# A nanobody against a Bacteroidales HTH domain-containing protein

The target was an HTH domain-containing protein from Bacteroidales.

Target sequence: MPRKKIAERYKSICELIKQNPSISAQQLSVALSVSDRTIERDLAKLQEIGTLIREGSDNGGRWLITK

Starting nanobody, numbered sequentially: QVQLVESGGGLVQAGGSLRLSCAVSGRTDSILSMGWFRQAPGKEREFVAGIILRFNLTYVADSAKGRFTISRDNAKNSVYLQMDSLKPEDTALYYCAANTDRRRAPFFDEDGYDYWGQGTQVTVSS

In silico complex, binder last:
């Protein structure tokens, strides 16, 4: 159950990014009703495993889905 | 504290278009997000499109992607669902929903909404 919920949250993050490539962690936190810290960890993990790449500068970047 | 009234449903031929409206009244300043859901006979209610008002951030379900658009009009306290290229499979009772509570659930989940309209029927004939 916990691992299945995390996988579903990762899928939701990716779907939101597909429709909103410049979405921020704060916007994801609100959209998914989870803490900013949870979203930041999720994004870090998705980058680590190669699903997401942060492109652009720190101030104006966007997400790119590689899978 | 919040009341939602849908309108704009009706009978339309496949390939046609409809625009649904959701009129919002009451404590409209407390609304965080709004969504459209639909329920066909014998099926569970499903998410169609949603908007987080603060960010003007929209999301559309896969079944409606590229065909439906959610938008809002702050001046009229209204949210709209533009439905183009309608199919018989889109036949359903369409509900507008509003969320006023940050801790509910994701905005594409029906459990994320605490206020619901009565629904407006959309029927698409082939």
């Amino acid at each position: 159950m916990p691992r299945k919920k995390i996988a579903e949250r990762y899928k939701s993050i990716c779907e939101l990014i597909k429709q909103n490539p410049s979405i921020s962690a704060q916007q994801l936190s609100v959209a998914l009703s989870v803490s900013d810290r949870t979203i930041e960890r999720d994004l870090a993990k998705l980058q680590e495993i190669g699903t997401l790449i942060r492109e652009g500068s720190d101030n104006g970047g966007r997400w790119l889905i590689t899978k | 504290q919040v009341q939602l009234v849908e309108s704009g449903g009706g009978l339309v031929q496949a390939g046609g278009s409809l625009r649904l409206s959701c009129a919002v009244s009451g404590r409209t300043d407390s609304i965080l997000s709004m969504g459209w859901f639909r329920q066909a006979p014998g099926k569970e209610r499903e998410f169609v499109a949603g908007i987080i008002l603060r960010f003007n951030l929209t999301y559309v379900a896969d079944s409606a992607k590229g065909r439906f658009t959610i938008s809002r009009d702050n001046a009229k306290n209204s949210v709209y669902l533009q439905m183009d290229s309608l199919k018989p499979e889109d036949t359903a009772l369409y509900y507008c929903a509003a969320n006023t509570d940050r801790r509910r659930a994701p905005f594409f989940d029906e459990d994320g909404y605490d206020y619901w309209g009565q629904g407006t029927q959309v029927t698409v004939s082939s």

All structures and binding changes came from computational predictions of each variant's interface, not from measurements.

## 1. Position 52

The first variant changed I to V at position 52 of the binder, in CDR2, where isoleucine rested against target V30 and A31. Predicted binding was essentially unchanged, and the starting design remained the running best. Valine kept only the A31 contact, suggesting that the reach to V30 was dispensable.

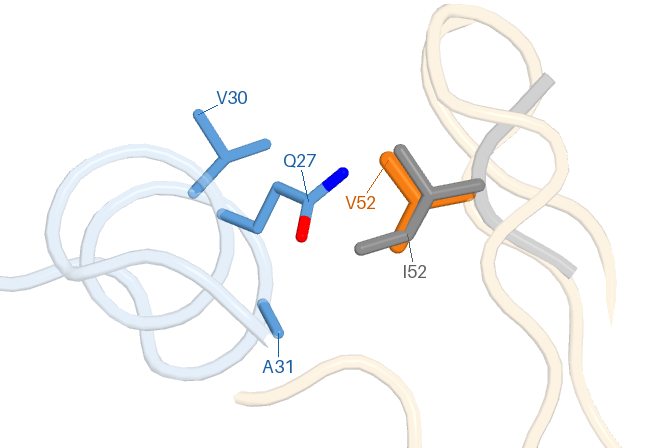
I to V at position 52, with the old side chain gray, the new one orange, and target Q27, V30 and A31 blue. Throughout, dashed lines are the polar contacts of just the one model drawn; the text goes by what most predictions agree on, which may be fewer bonds.

## 2. Positions 105, 106 and 112

Three CDR3 substitutions came together: A to L at position 105, P to L at 106 and G to E at 112. The alanine had grazed target S33, the proline had lain against L32, and the glycine had no consistent partner. The modelled interface deteriorated sharply. No reliable pose emerged, and no single substitution could be blamed.

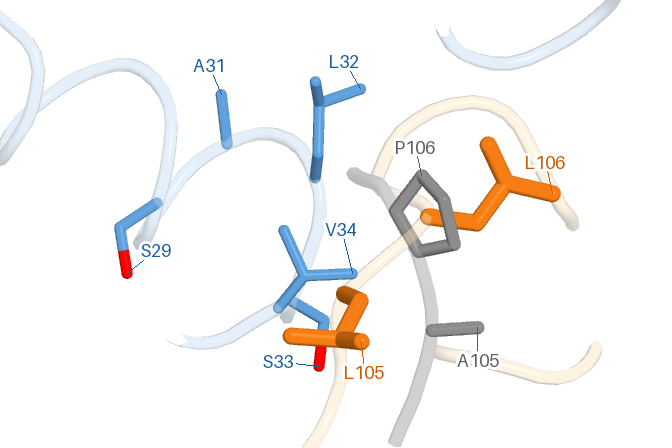
A to L at position 105 and P to L at 106, overlaid on the earlier pose near target A31, L32 and S33.

## 3. Positions 55, 59 and 104

This variant combined F to Y at position 55, Y to I at 59 and R to N at 104. The phenylalanine had contacted target Q26, Q27 and V30; the tyrosine had covered E15, L16 and Q19; the arginine had brushed S33. The combination was computed to be unfavorable.

Binder Y55 lost target Q26, and I59 lost Q19. A backbone hydrogen bond joined binder N104 to target S33, and a salt bridge joined binder K65 to target E15. These polar gains apparently failed to offset what was lost.

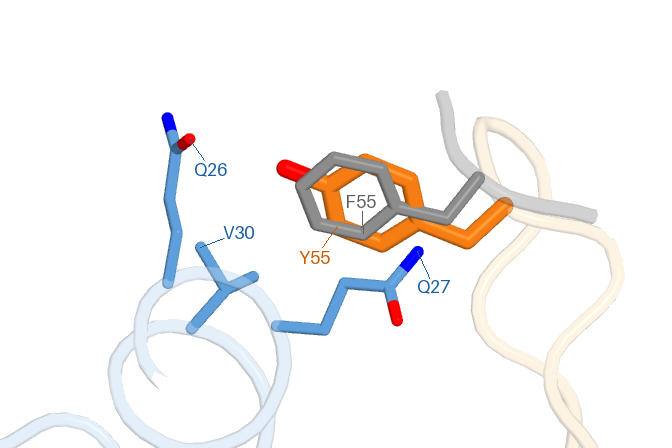
F to Y at position 55, beside target Q26, Q27 and V30.

## 4. Position 55

Next, F to Y at position 55 was made alone, adding a hydroxyl to the ring that met target Q26, Q27 and V30. The modelled interface held about level, and the substitution was not kept. Tyrosine retained Q27 and V30, so the preceding setback probably involved position 59, position 104 or both.

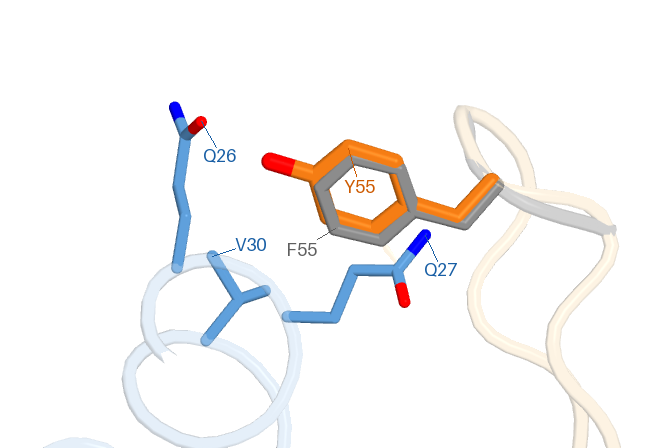
F to Y at position 55, with target Q26, Q27 and V30.

## 5. Positions 103, 105 and 106

The substitutions were R to K at position 103, A to G at 105 and P to L at 106. The arginine and alanine had skimmed target S33, while the proline had met L32. Together they were predicted to weaken binding greatly, leaving no dependable pose. Removing a rigid proline while adding a flexible glycine may have loosened CDR3.

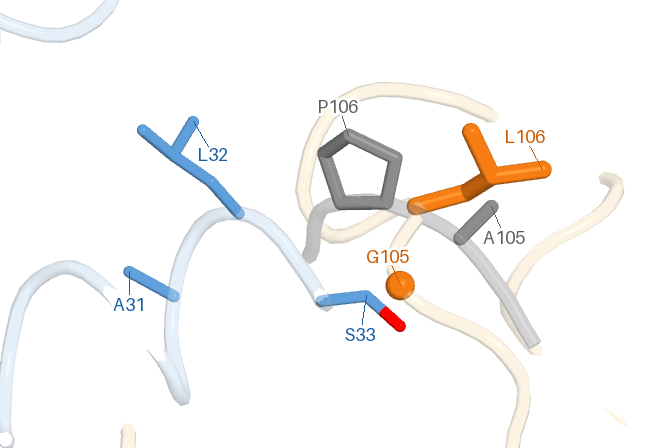
P to L at position 106 and A to G at 105, superimposed on the earlier pose by target A31, L32 and S33.

## 6. Position 54

R to Y at position 54 replaced a CDR2 arginine in marginal contact with target Q26. This was predicted to impair binding. Tyrosine found no lasting partner, although losing so faint a contact hardly explained the result.

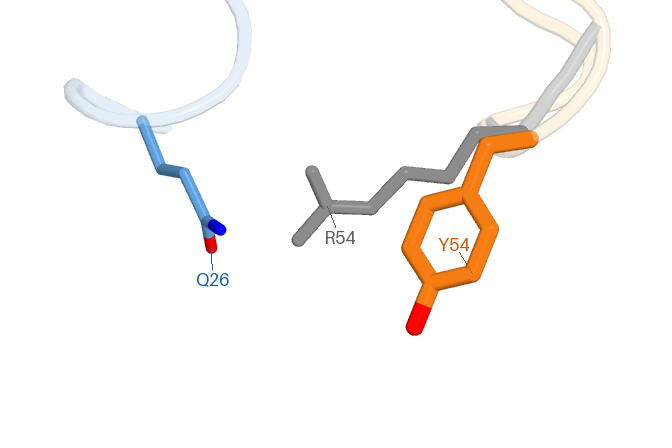
R to Y at position 54, near target Q26.

## 7. Positions 52, 57 and 106

I to M at position 52 accompanied L to K at 57 and P to M at 106. The isoleucine had touched target V30 and A31, the leucine I23 and Q27, and the proline L32. The set was computed to be highly unfavorable, and the binder's placement became uncertain. A charged lysine beside nonpolar target I23 was one plausible cause, but it was not isolated.

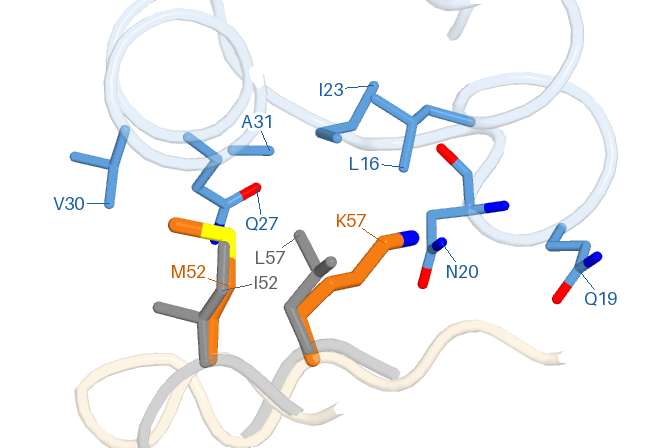
I to M at position 52 and L to K at 57, laid over the earlier pose near target I23, Q27, V30 and A31.

## 8. Position 57

L to A at position 57 shortened the side chain lying against target I23 and Q27. This alone was predicted to weaken binding severely, and no pose could be trusted. Leucine probably supplied a hydrophobic anchor that a methyl group was too small to replace.

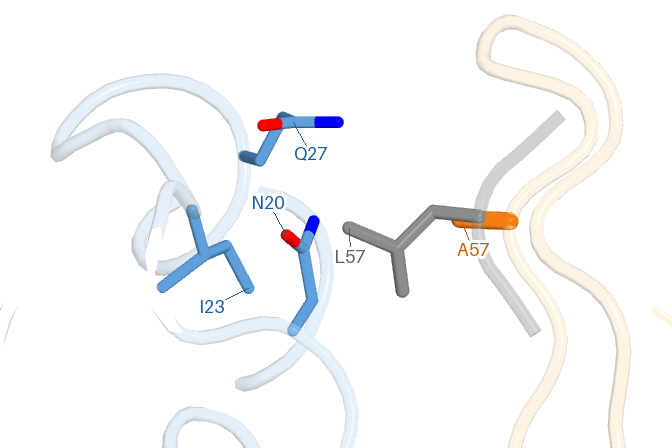
L to A at position 57, with target N20, I23 and Q27.

## 9. Position 54

R to L at position 54 again removed the arginine that grazed target Q26. The modelled interface deteriorated, and leucine made no persistent target contact. Since aromatic and aliphatic replacements both fared poorly, arginine's charge or polarity may have mattered in a way the contacts did not reveal.

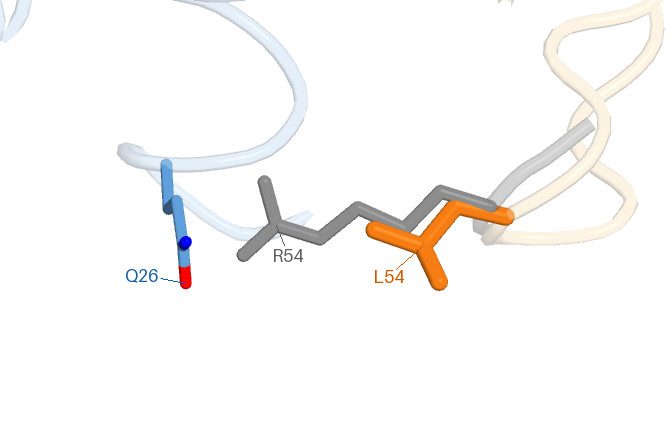
R to L at position 54, near target Q26.

## 10. Position 55

F to L at position 55 removed the ring lying across target Q26, Q27 and V30. The substitution was predicted to impair binding greatly, with no well-defined pose. Given that tyrosine had been tolerated, this helical surface seemed to need a broad aromatic face rather than hydrophobicity alone.

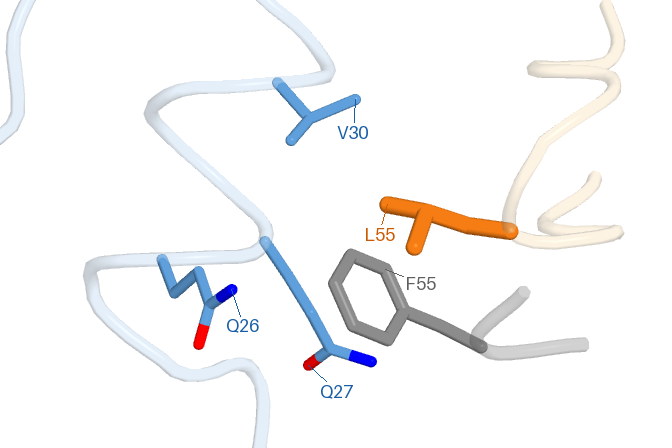
F to L at position 55, beside target Q26, Q27 and V30.

## 11. Positions 52, 57 and 105

This variant joined I to V at position 52, L to M at 57 and A to N at 105. The isoleucine had met target V30 and A31, the leucine I23 and Q27, and the alanine, faintly, S33. The changes were computed to be strongly unfavorable, and the pose was unresolved. Because valine alone had been neutral, suspicion fell on the methionine, the asparagine or the combination.

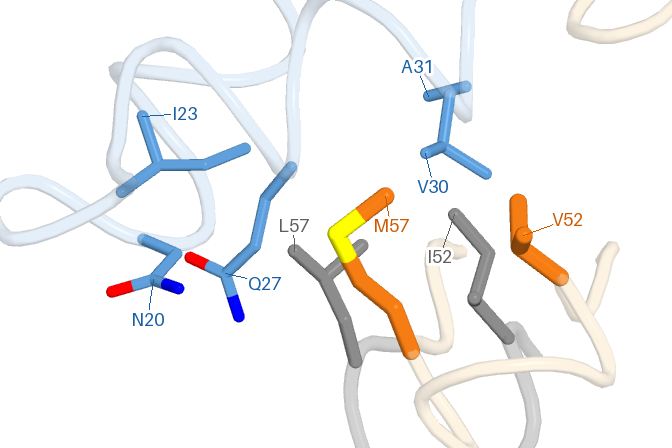
L to M at position 57 and I to V at 52, with target I23, Q27, V30 and A31.

## 12. Position 112

G to A at position 112 added a methyl group to a CDR3 residue with no regular target contact. It was predicted to strengthen binding, and the variant became the running best. Alanine also stayed clear of the target, so contacts offered no explanation. Its more restricted backbone may have steadied the loop.

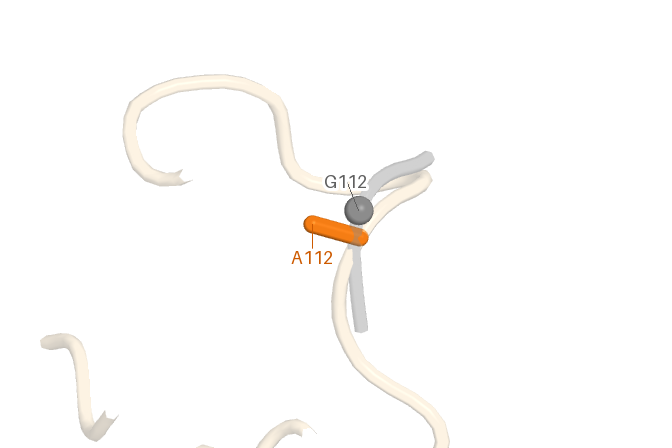
G to A at position 112, with no target residue close enough to draw.

## 13. Position 105

With binder A112 carried forward, A to L at position 105 enlarged a residue that only brushed target S33. The substitution was computed to be unfavorable and was dropped. Leucine gained a backbone hydrogen bond to S33, while binder L57 exchanged target Q27 for N20. Accommodating the larger side chain may have cost more than the bond returned.

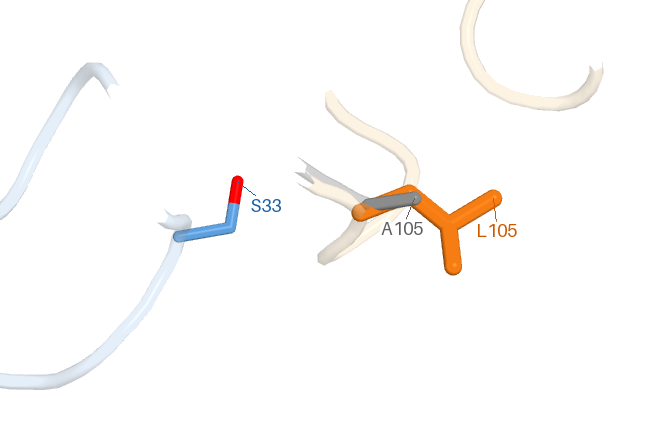
A to L at position 105, beside target S33.

## 14. Positions 52, 105 and 106

The running best received I to V at position 52, A to L at 105 and P to N at 106. The isoleucine had contacted target V30 and A31, the alanine had skimmed S33, and the proline had rested on L32. The combination was predicted to weaken binding and was not kept.

Binder V52 touched only target A31. Binder L105 met A31 too and hydrogen-bonded to S33, including backbone to backbone, while N106 merely grazed target A31 to S33. Binder F108 gained target L16, and L57 again traded Q27 for N20. Binder F107 lost its main-chain hydrogen bond with target A31, which may have helped outweigh the gains.

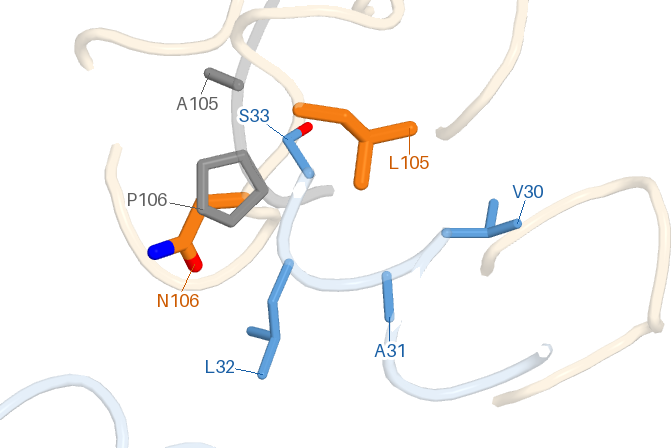
A to L at position 105 and P to N at 106, with target V30, A31, L32 and S33.

## 15. Positions 55, 59 and 106

F to L at position 55 came with Y to S at 59 and P to V at 106. The phenylalanine had covered target Q26, Q27 and V30, the tyrosine E15, L16 and Q19, and the proline L32. The modelled interface deteriorated drastically, leaving no credible pose. Leucine at 55 had been very damaging alone and could have sufficed here.

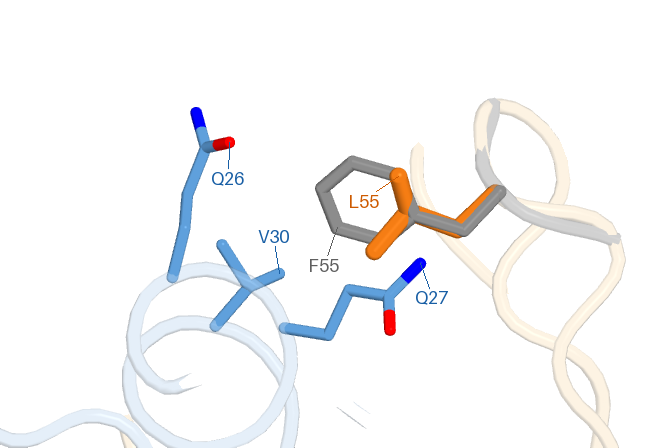
F to L at position 55, overlaid on the earlier pose beside target Q26, Q27 and V30.

## 16. Positions 105, 106 and 107

A to L at position 105 and P to N at 106 were joined by F to I at 107. The alanine had brushed target S33 and the proline had met L32; the phenylalanine had lain against L16 and A31, sharing a main-chain hydrogen bond with A31. This variant was predicted to improve binding and became the running best.

Binder L105 again contacted target A31 and hydrogen-bonded to S33, while N106 only skimmed A31 and L32. Binder I107 gave up the ring's packing but kept the main-chain bond, and F108 reached target L16. Binder I52 lost target V30, and L57 switched from Q27 to N20.

The smaller, β-branched isoleucine may have let the loop pair with the target backbone at both A31 and S33. However, variant 14 also differed at position 52, so the effect of I107 was not isolated.

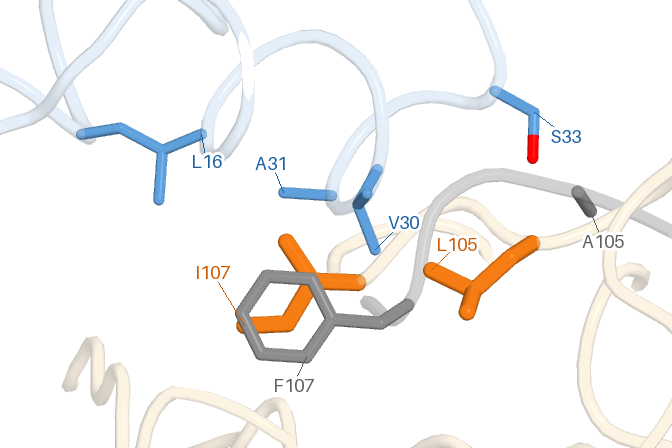
A to L at position 105 and F to I at 107, with target L16, V30, A31 and S33.

## The resulting design and its lessons

Variant 16 was the overall best, carrying L105, N106, I107 and A112. Together these were predicted to strengthen binding greatly over the start, in a confidently modelled pose.

Final sequence: QVQLVESGGGLVQAGGSLRLSCAVSGRTDSILSMGWFRQAPGKEREFVAGIILRFNLTYVADSAKGRFTISRDNAKNSVYLQMDSLKPEDTALYYCAANTDRRRLNIFDEDAYDYWGQGTQVTVSS

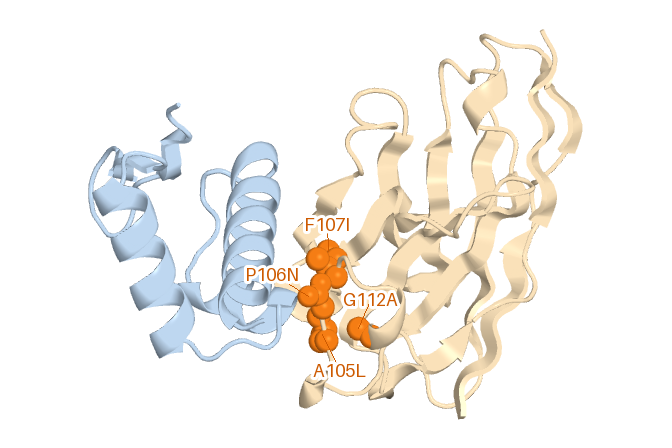
The final complex, with the target pale blue, the binder pale orange and the substituted side chains as orange spheres.

Against the target's helices and the loop between them, the predictions favored large CDR2 side chains: an aromatic ring at 55 over target Q27 and V30, and leucine at 57 against I23. Binder Y59 covered target E15, L16 and Q19 and hydrogen-bonded to E15, though it was never changed alone. Binder T58 and V60 added backbone hydrogen bonds to target N20 and Q19. Position 52 accepted isoleucine or valine in the starting design.

In CDR3, the predictions favored alanine over glycine at 112, and L105, N106 and I107 as a set that paired with the target backbone at A31 and S33. Alongside them, binder F108 covered target S12, L16 and L32.

The predictions argued against alanine at 57, leucine at 55, tyrosine or leucine in place of R54, and leucine at 105 on its own. Replacing binder P106 was computed to be favorable only when both its neighbors changed with it.